# Changing a nanobody's interface with a MIP18 family-like protein

The target is a MIP18 family-like domain-containing protein: MAFPTSEEILEKLKAIYDPEIPVNIVDLGLIYGVETDEENKKVIVTMTLTAPGCPLAQMIVQMVKETVSQMEGVEDVEVKVTFDPPWNINMISEEGKKILRMYGYDI

The starting binder is a 116-residue nanobody: QLQLVESGGGLVQAGGSLRLSCTASGSTVSMGWFRQGPGKEREFVAYINLGVDIIYYADSVKGRFTISRDNAKNTLYLQMNSLKSEDTAVYYCAAAVGPFSGSGVWGKGTRVTVSS

Structure prediction before any mutation:
């Protein structure tokens, strides 16, 4: 019914987890931006990956596209993958860092 | 080096079922299935994150396919039910070996052909 806000889209993307790191892709800092165009019922997600050329990148991009496409009011989804800036460990949110510390990682 | 060996592919009639297996030679943090049909790009099918115990399915297979794992055998399974001709593909097992490794490992694939 109502077209989602960028915040609602980000919250939905927290259901998607990185295949190597036990943190969702939002708290990992992989989502660089979410743009909405309600007039055209379109969402553009700009994101990165932890390693350029990762063979599992196809999985994450597909999961993002499908997850956003299922949201009510969304008719078109574009996922842009960029490595500018390159992802780095400081992009992990404080919540993501807390999760990694709970799994025993020195962060 | 981590190796993944798939098995269980074959010829099956539409509406039928098939179970794929993928045995890993070492520890993994997540595993999943991908497939590549004729003239199509490789696509995600199903994935399990072993660290957070979360399972995700592609929309095209939800309700028909079930992913599972036998930890004692280090083996990932894909139970495929209600098969359709569009499920015809080479199915690849994939795994991640650890955080921040930056790479995945692929199996060689197993062919599934669904006849009408």
């Amino acid at each position: 019914m109502a077209f989602p806000t960028s915040e609602e889209i980000l919250e939905k993307l927290k259901a998607i987890y990185d295949p190597e790191i036990p943190v969702n892709i939002v708290d990992l800092g992989l989502i660089y931006g979410v743009e909405t165009d309600e007039e055209n019922k379109k969402v553009i997600v700009t994101m990165t990956l932890t390693a350029p050329g990762c063979p599992l990148a196809q999985m994450i991009v597909q999961m993002v596209k499908e997850t956003v496409s299922q949201m009510e009011g969304v008719e078109d989804v574009e996922v842009k993958v960029t490595f500018d800036p390159p992802w780095n460990i400081n992009m992990i949110s404080e919540e993501g860092k807390k999760i990694l510390r709970m799994y025993g990682y020195d962060i | 080096q981590l190796q993944l060996v798939e098995s269980g592919g074959g010829l099956v009639q539409a509406g039928g079922s098939l179970r794929l297996s993928c045995t890993a030679s070492g520890s993994t943090v997540s595993m999943g299935w991908f497939r590549q049909g004729p003239g199509k790009e490789r696509e995600f099918v199903a994935y399990i994150n072993l660290g957070v115990d979360i399972i995700y399915y592609a929309d095209s297979v939800k309700g028909r396919f079930t992913i599972s794992r036998d930890n004692a055998k280090n083996t990932l399974y894909l139970q495929m039910n209600s098969l359709k001709s569009e499920d015809t593909a080479v199915y690849y097992c994939a795994a991640a070996v650890g955080p921040f490794s930056g790479s995945g490992v692929w199996g060689k694939g197993t062919r599934v052909t669904v006849s009408s």

The site centres on the target loop from Y17 to P22, where acidic D18 and E20 sit among largely nonpolar residues. It is flanked by a helical surface bearing target P55, L56, M59 and M63, and by an aromatic patch formed by target Y103 and Y105. The nanobody's three variable loops, CDR1 to CDR3, gather around the central loop, while its framework covers the helical surface. Numbering is sequential along each chain and follows no antibody scheme.

All structures here are computed, and the effect of each change is inferred from the modelled interface rather than measured. Each mutant is made from, and compared with, the best design so far, the incumbent.

## S to I at position 30

Compared with the starting design, the binder carrying S to I at position 30 shows a predicted loss of affinity. This CDR1 serine rests against target P19 and hydrogen bonds to its backbone. Isoleucine cannot make that bond and may be too bulky, but the mutant cannot be placed reliably enough to tell. Serine stays.

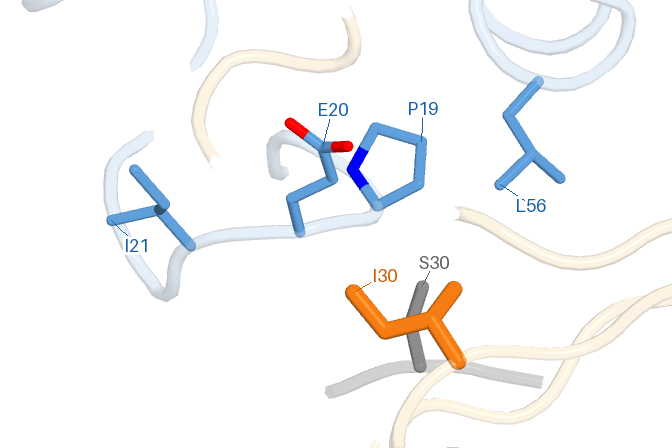
S to I at position 30, with the old side chain gray, the new one orange, and target P19, E20, I21 and L56 blue. Dashes in these pictures mark polar contacts in a single prediction; the description keeps to bonds found in a majority of the models.

## V to P at position 52

With V to P at position 52, the binder roughly matches the incumbent in the prediction. The CDR2 valine touches target Y17 and P22, whereas proline keeps only Y17. Binder V29 leaves target E20 and binder G51 loses its bond to target Y103, while binder P99 picks up target I21, perhaps in partial compensation. Valine is retained.

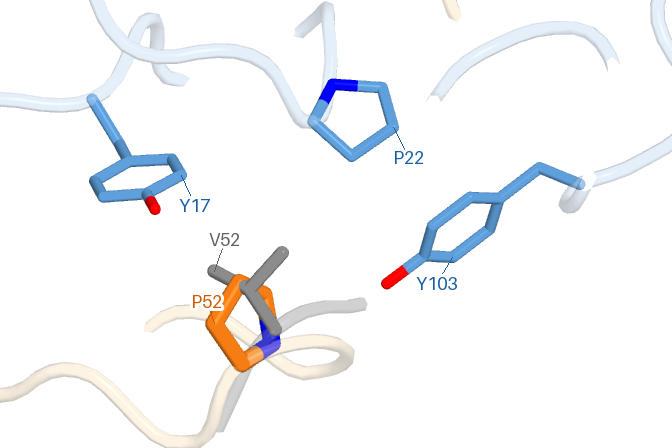
V to P at position 52, beside target Y17, P22 and Y103.

## G to L at position 51

With G to L at position 51, the target is predicted to be engaged better than by the incumbent. Glycine offers only a backbone hydrogen bond to target Y103. Leucine preserves it and lays a side chain against target P22, probably burying more nonpolar surface. This mutant becomes the incumbent.

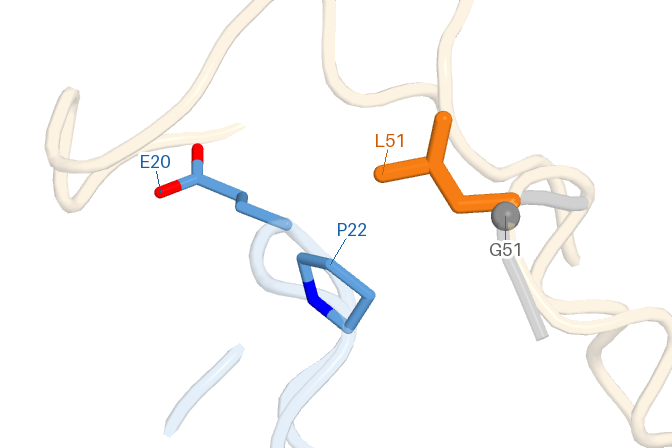
G to L at position 51, with target E20 and P22.

## V to A at position 52

Following V to A at position 52, predicted binding is reduced. Alanine gives up valine's hold on target Y17 and P22 and finds no stable partner. Binder N49 also loses its bond to target D18, and binder L51 leaves target P22 and Y103, suggesting that a methyl group is too small to keep CDR2 seated. The change is dropped.

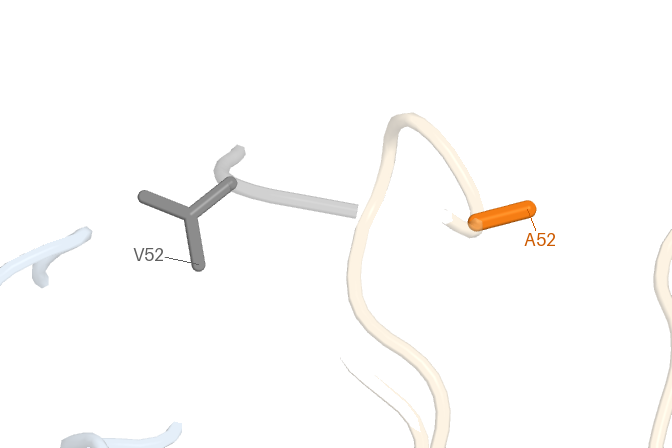
V to A at position 52, with the old binder laid onto the new pose and no target residue near enough to draw.

## P to L at position 99

In the modelled complex, P to L at position 99 is about neutral for affinity. This CDR3 proline lies against target Y105, and leucine reaches target E20 and P22 as well. The contacts do not explain why that extra reach brings no clear benefit. Proline remains in the incumbent.

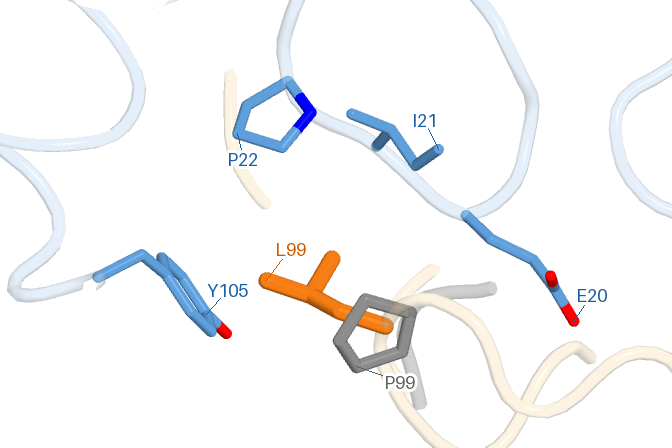
P to L at position 99, among target E20, I21, P22 and Y105.

## V to Y at position 52

Relative to the incumbent, the binder carrying V to Y at position 52 loses predicted affinity. Tyrosine keeps target P22 but trades target Y17 for Y103, and binder N49 and L51 lose the same contacts as with alanine. Since proline was tolerated, the position seems to suit a compact side chain that can still reach target Y17. Valine stays.

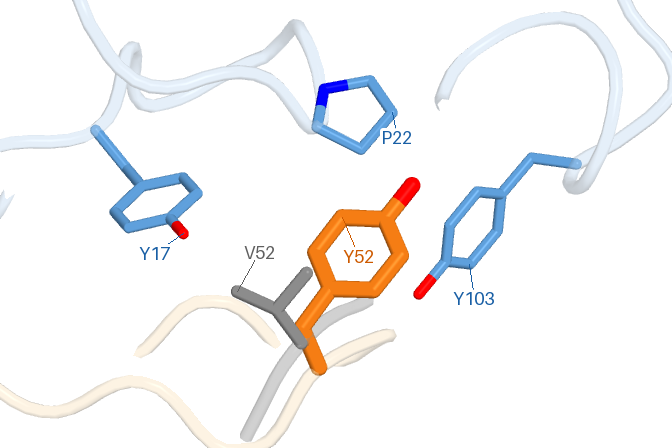
V to Y at position 52, near target Y17, P22 and Y103.

## N to Q at position 49

With N to Q at position 49, the binder is predicted to outperform the incumbent. At this CDR2 position, both amides hydrogen bond to the backbone of target D18. Glutamine's extra methylene may allow a more relaxed geometry, although the contacts themselves show no difference. Glutamine is carried forward.

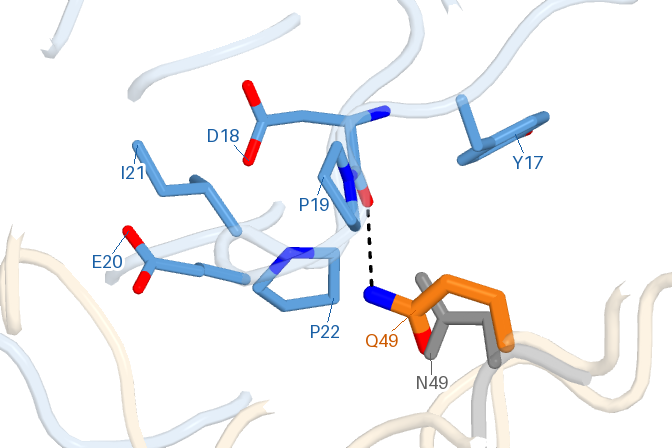
N to Q at position 49, alongside the target loop from Y17 to P22.

## P to I at position 99

With P to I at position 99, the target is engaged better in the model than by the incumbent. Proline here touches target E20, I21 and Y105, while isoleucine spans target I21, P22, Y103 and Y105. Binder S101 adds a backbone bond to target E20, and binder W106 meets target L56.

Leucine brought no gain in an earlier background, so hydrophobicity alone seems insufficient. Isoleucine branches closer to the backbone, which may fit the space between the loop and the two tyrosines better. It is kept.

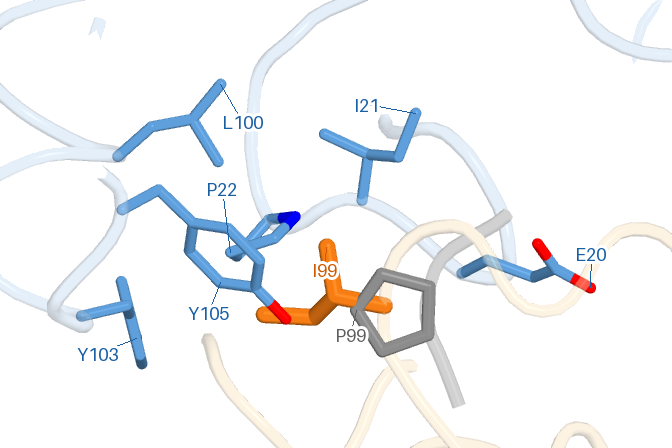
P to I at position 99, with target I21, P22, Y103 and Y105 among its neighbours.

## Y to F at position 56

Following Y to F at position 56, predicted binding is sharply reduced. In the incumbent, this tyrosine just beyond CDR2 hydrogen bonds to the backbones of target A15 and Y17 and leans on target I16 and M63. Phenylalanine, lacking the hydroxyl, lies against target M63 and E66 instead.

Binder L51 and I99 also stop packing against target Y103, and binder S101 loses its backbone bond to target E20. The penalty in this background may therefore reflect a wider shift in pose. Tyrosine stays.

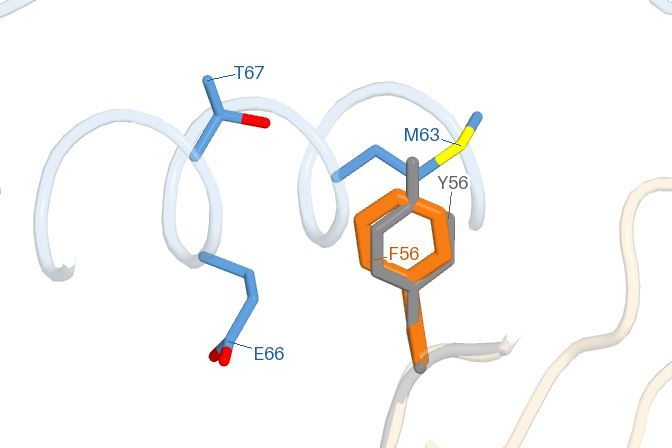
Y to F at position 56, with the old binder laid onto the new pose near target M63, E66 and T67.

## S to E at position 103 and G to E at position 104

Together, S to E at position 103 and G to E at position 104 enhance computed affinity. Binder residue 103 bonds to target E20 through its own backbone both before and after. Binder G104 only grazes target C54 and L56, whereas glutamate settles against target P55 and L56 and hydrogen bonds to the L56 backbone. Elsewhere, binder Y56 gains packing against target Y17, and binder W106 leaves target L56.

A carboxylate suits the start of a helix, where backbone NH groups lack partners. That points to position 104, though this mutant cannot separate the two CDR3 changes. Both are carried forward.

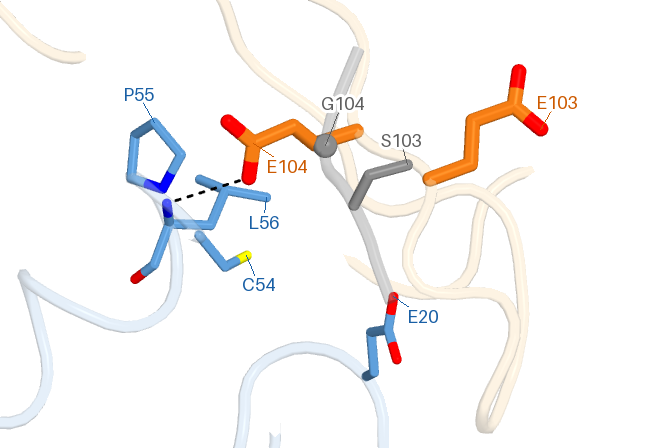
S to E at position 103 and G to E at position 104, with target E20, C54, P55 and L56.

## G to R at position 102

Against the incumbent, the binder carrying G to R at position 102 shows essentially no change in predicted affinity. The CDR3 backbone bond to target E20 survives, and arginine also bonds to the backbone of target T50 and touches target A51. The cost of ordering a long, charged side chain may cancel those additions. Glycine is retained.

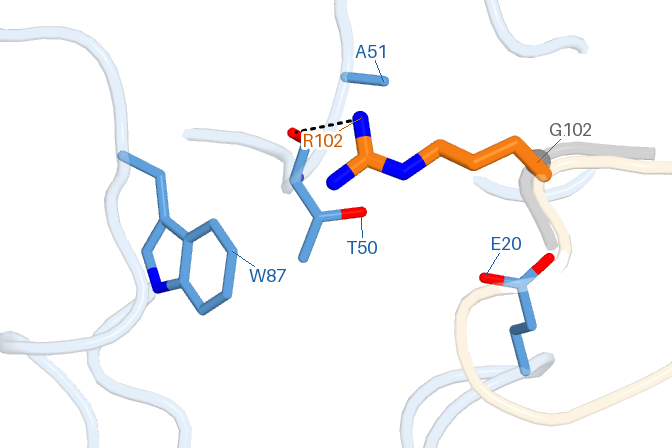
G to R at position 102, near target E20, T50, A51 and W87.

## F to V at position 100 and E to L at position 104

With F to V at position 100 and E to L at position 104, the binder is predicted to fall far short of the incumbent. Binder F100 normally nestles against target I21, L100 and Y105, and binder E104 bonds to the backbone of target L56. The mutant removes both the aromatic ring and the carboxylate, but it yields no trustworthy pose, and the loss cannot be assigned to either alone. Neither change is kept.

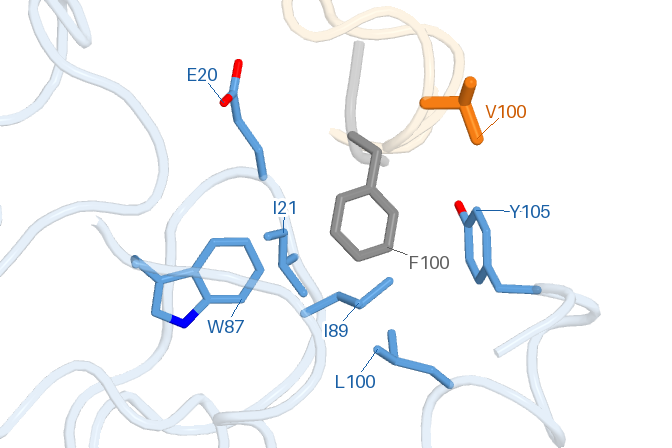
F to V at position 100, with target E20, I21, W87, I89, L100 and Y105.

## I to P at position 99 and E to G at position 104

With I to P at position 99 and E to G at position 104, the target is predicted to be engaged less well than by the incumbent. Proline touches target E20, I21 and Y105, but gives up target P22, Y103 and a backbone bond to Y105. Glycine merely brushes target P55.

Binder F100 moves from target L100 and Y105 to W87, and target L56 loses binder Y47 while regaining binder W106. Both reversions plausibly contribute, and both are discarded.

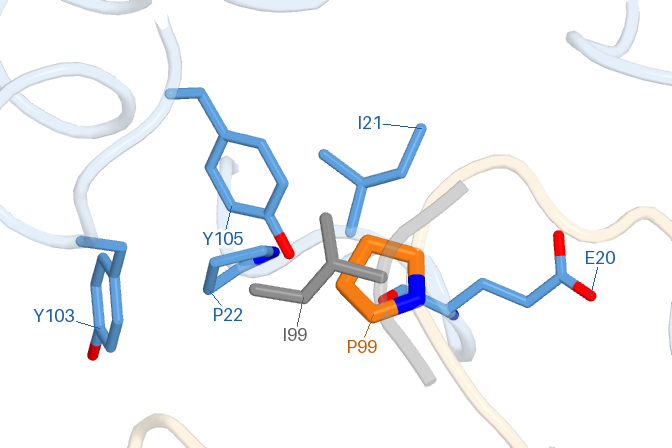
I to P at position 99, among target E20, I21, P22, Y103 and Y105.

## Y to D at position 47

Following Y to D at position 47, modelled binding drops steeply. The tyrosine, on the strand leading into CDR2, covers target P19, L56 and M59, while aspartate reaches only M59. Binder L51 loses target Y103 and binder F34 loses target M59, although binder Q49 and Y56 gain packing on target P19 and M59, respectively. A short, charged group is probably costly to bury against this nonpolar patch. The change is dropped.

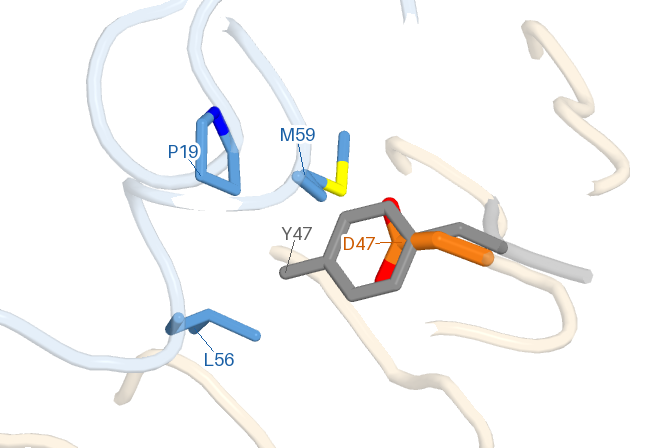
Y to D at position 47, facing target P19, L56 and M59.

## E to L at position 104

On its own, E to L at position 104 greatly reduces predicted affinity. Leucine still lies against target P55 and L56 but cannot make glutamate's bond to the L56 backbone. Binder Y56 loses target A15 and I16, and binder S30 stops packing against target P19, which binder Q49 now engages.

Packing alone seems insufficient here, which argues for the carboxylate. This change could also account for the large loss when it accompanied valine at position 100, so that valine's own effect remains unknown. Glutamate stays.

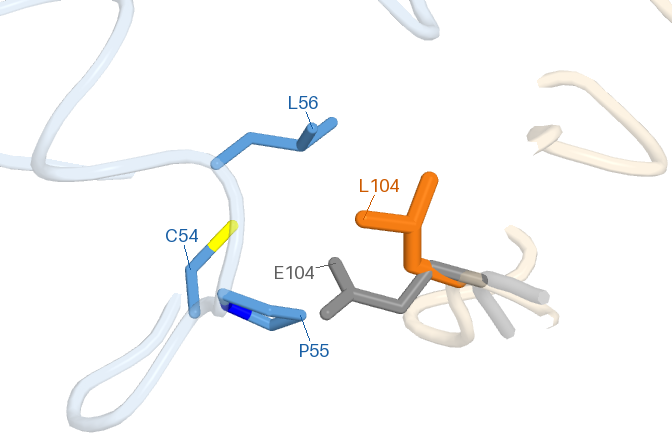
E to L at position 104, beside target C54, P55 and L56.

## Y to F at position 56, with E103 and E104 present

The binder carrying Y to F at position 56 now shows about the same predicted affinity as the incumbent. The bonds to the backbones of target A15 and Y17 disappear, but the ring stays against target I16, Y17 and M63. The glutamates acquired since the earlier attempt may steady the pose enough to make the hydroxyl dispensable. Tyrosine is retained.

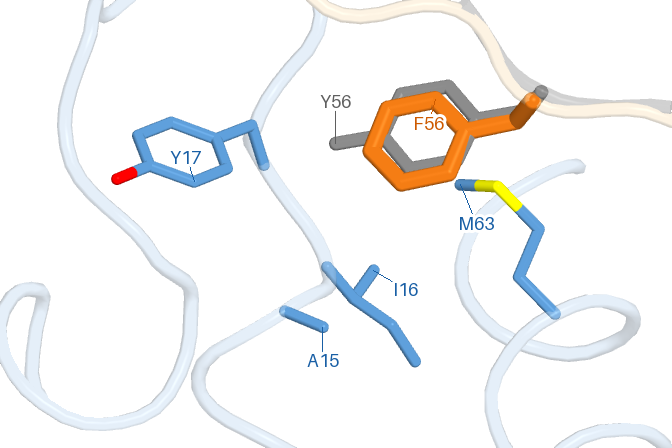
Y to F at position 56, with target A15, I16, Y17 and M63.

## Y to L at position 47

With Y to L at position 47, the binder outperforms the incumbent in the prediction. Leucine covers target P19, L56 and M59, just as tyrosine does. Binder Q49 gains target P19, binder Y56 trades packing on target Y17 for M59, and binder F34 leaves target M59.

Much of that rearrangement also accompanied aspartate, so the likelier advantage is leucine itself, which spans the whole patch with less bulk than tyrosine and no polar group. The change is kept.

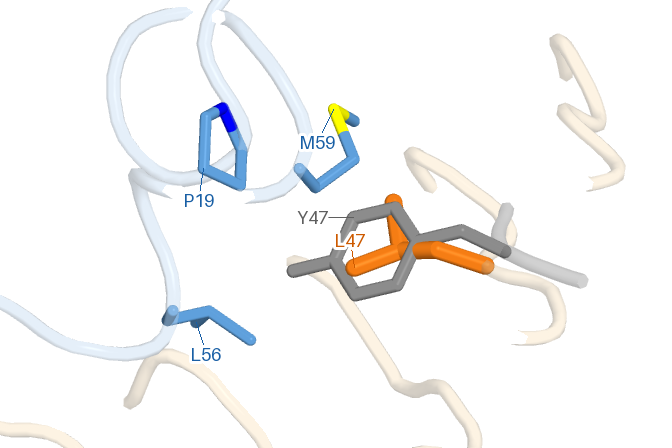
Y to L at position 47, facing target P19, L56 and M59.

## The resulting design and what this target wants

The best design carries binder L47, Q49, L51, I99, E103 and E104. It is predicted to bind far better than the start, with a confidently modelled interface.

Its sequence is: QLQLVESGGGLVQAGGSLRLSCTASGSTVSMGWFRQGPGKEREFVALIQLLVDIIYYADSVKGRFTISRDNAKNTLYLQMNSLKSEDTAVYYCAAAVGIFSGEEVWGKGTRVTVSS

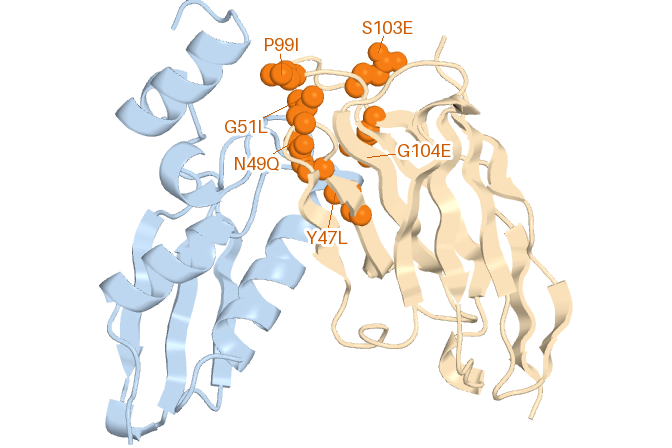
The whole final complex, with the target pale blue, the binder pale orange and the side chains that differ from the start as orange spheres.

Around the target's central loop, the predictions favor polar side chains that bond to its backbone: binder S30 to target P19, and binder Q49 to target D18. The CDR3 backbone from positions 100 to 102 holds target E20. Beside these bonds they favor well-fitted aliphatic residues, with binder L51 and I99 against target P22 and Y103, and compact binder V52 against target Y17. Binder F100 adds aromatic packing, though it was never changed alone.

On the helical surface, they favor leucine at binder position 47 and a glutamate at 104 that reaches the backbone of target L56. Binder E103 has no demonstrated benefit of its own. Tyrosine is the safer choice at binder position 56, since phenylalanine is tolerated in only one of the two backgrounds tried.

The binder changes to avoid, by these predictions, are isoleucine at 30, aspartate at 47, a much smaller or larger residue at 52, and leucine at 104. Simply reaching more of the target, as leucine at 99 and arginine at 102 do, is not enough to improve predicted binding.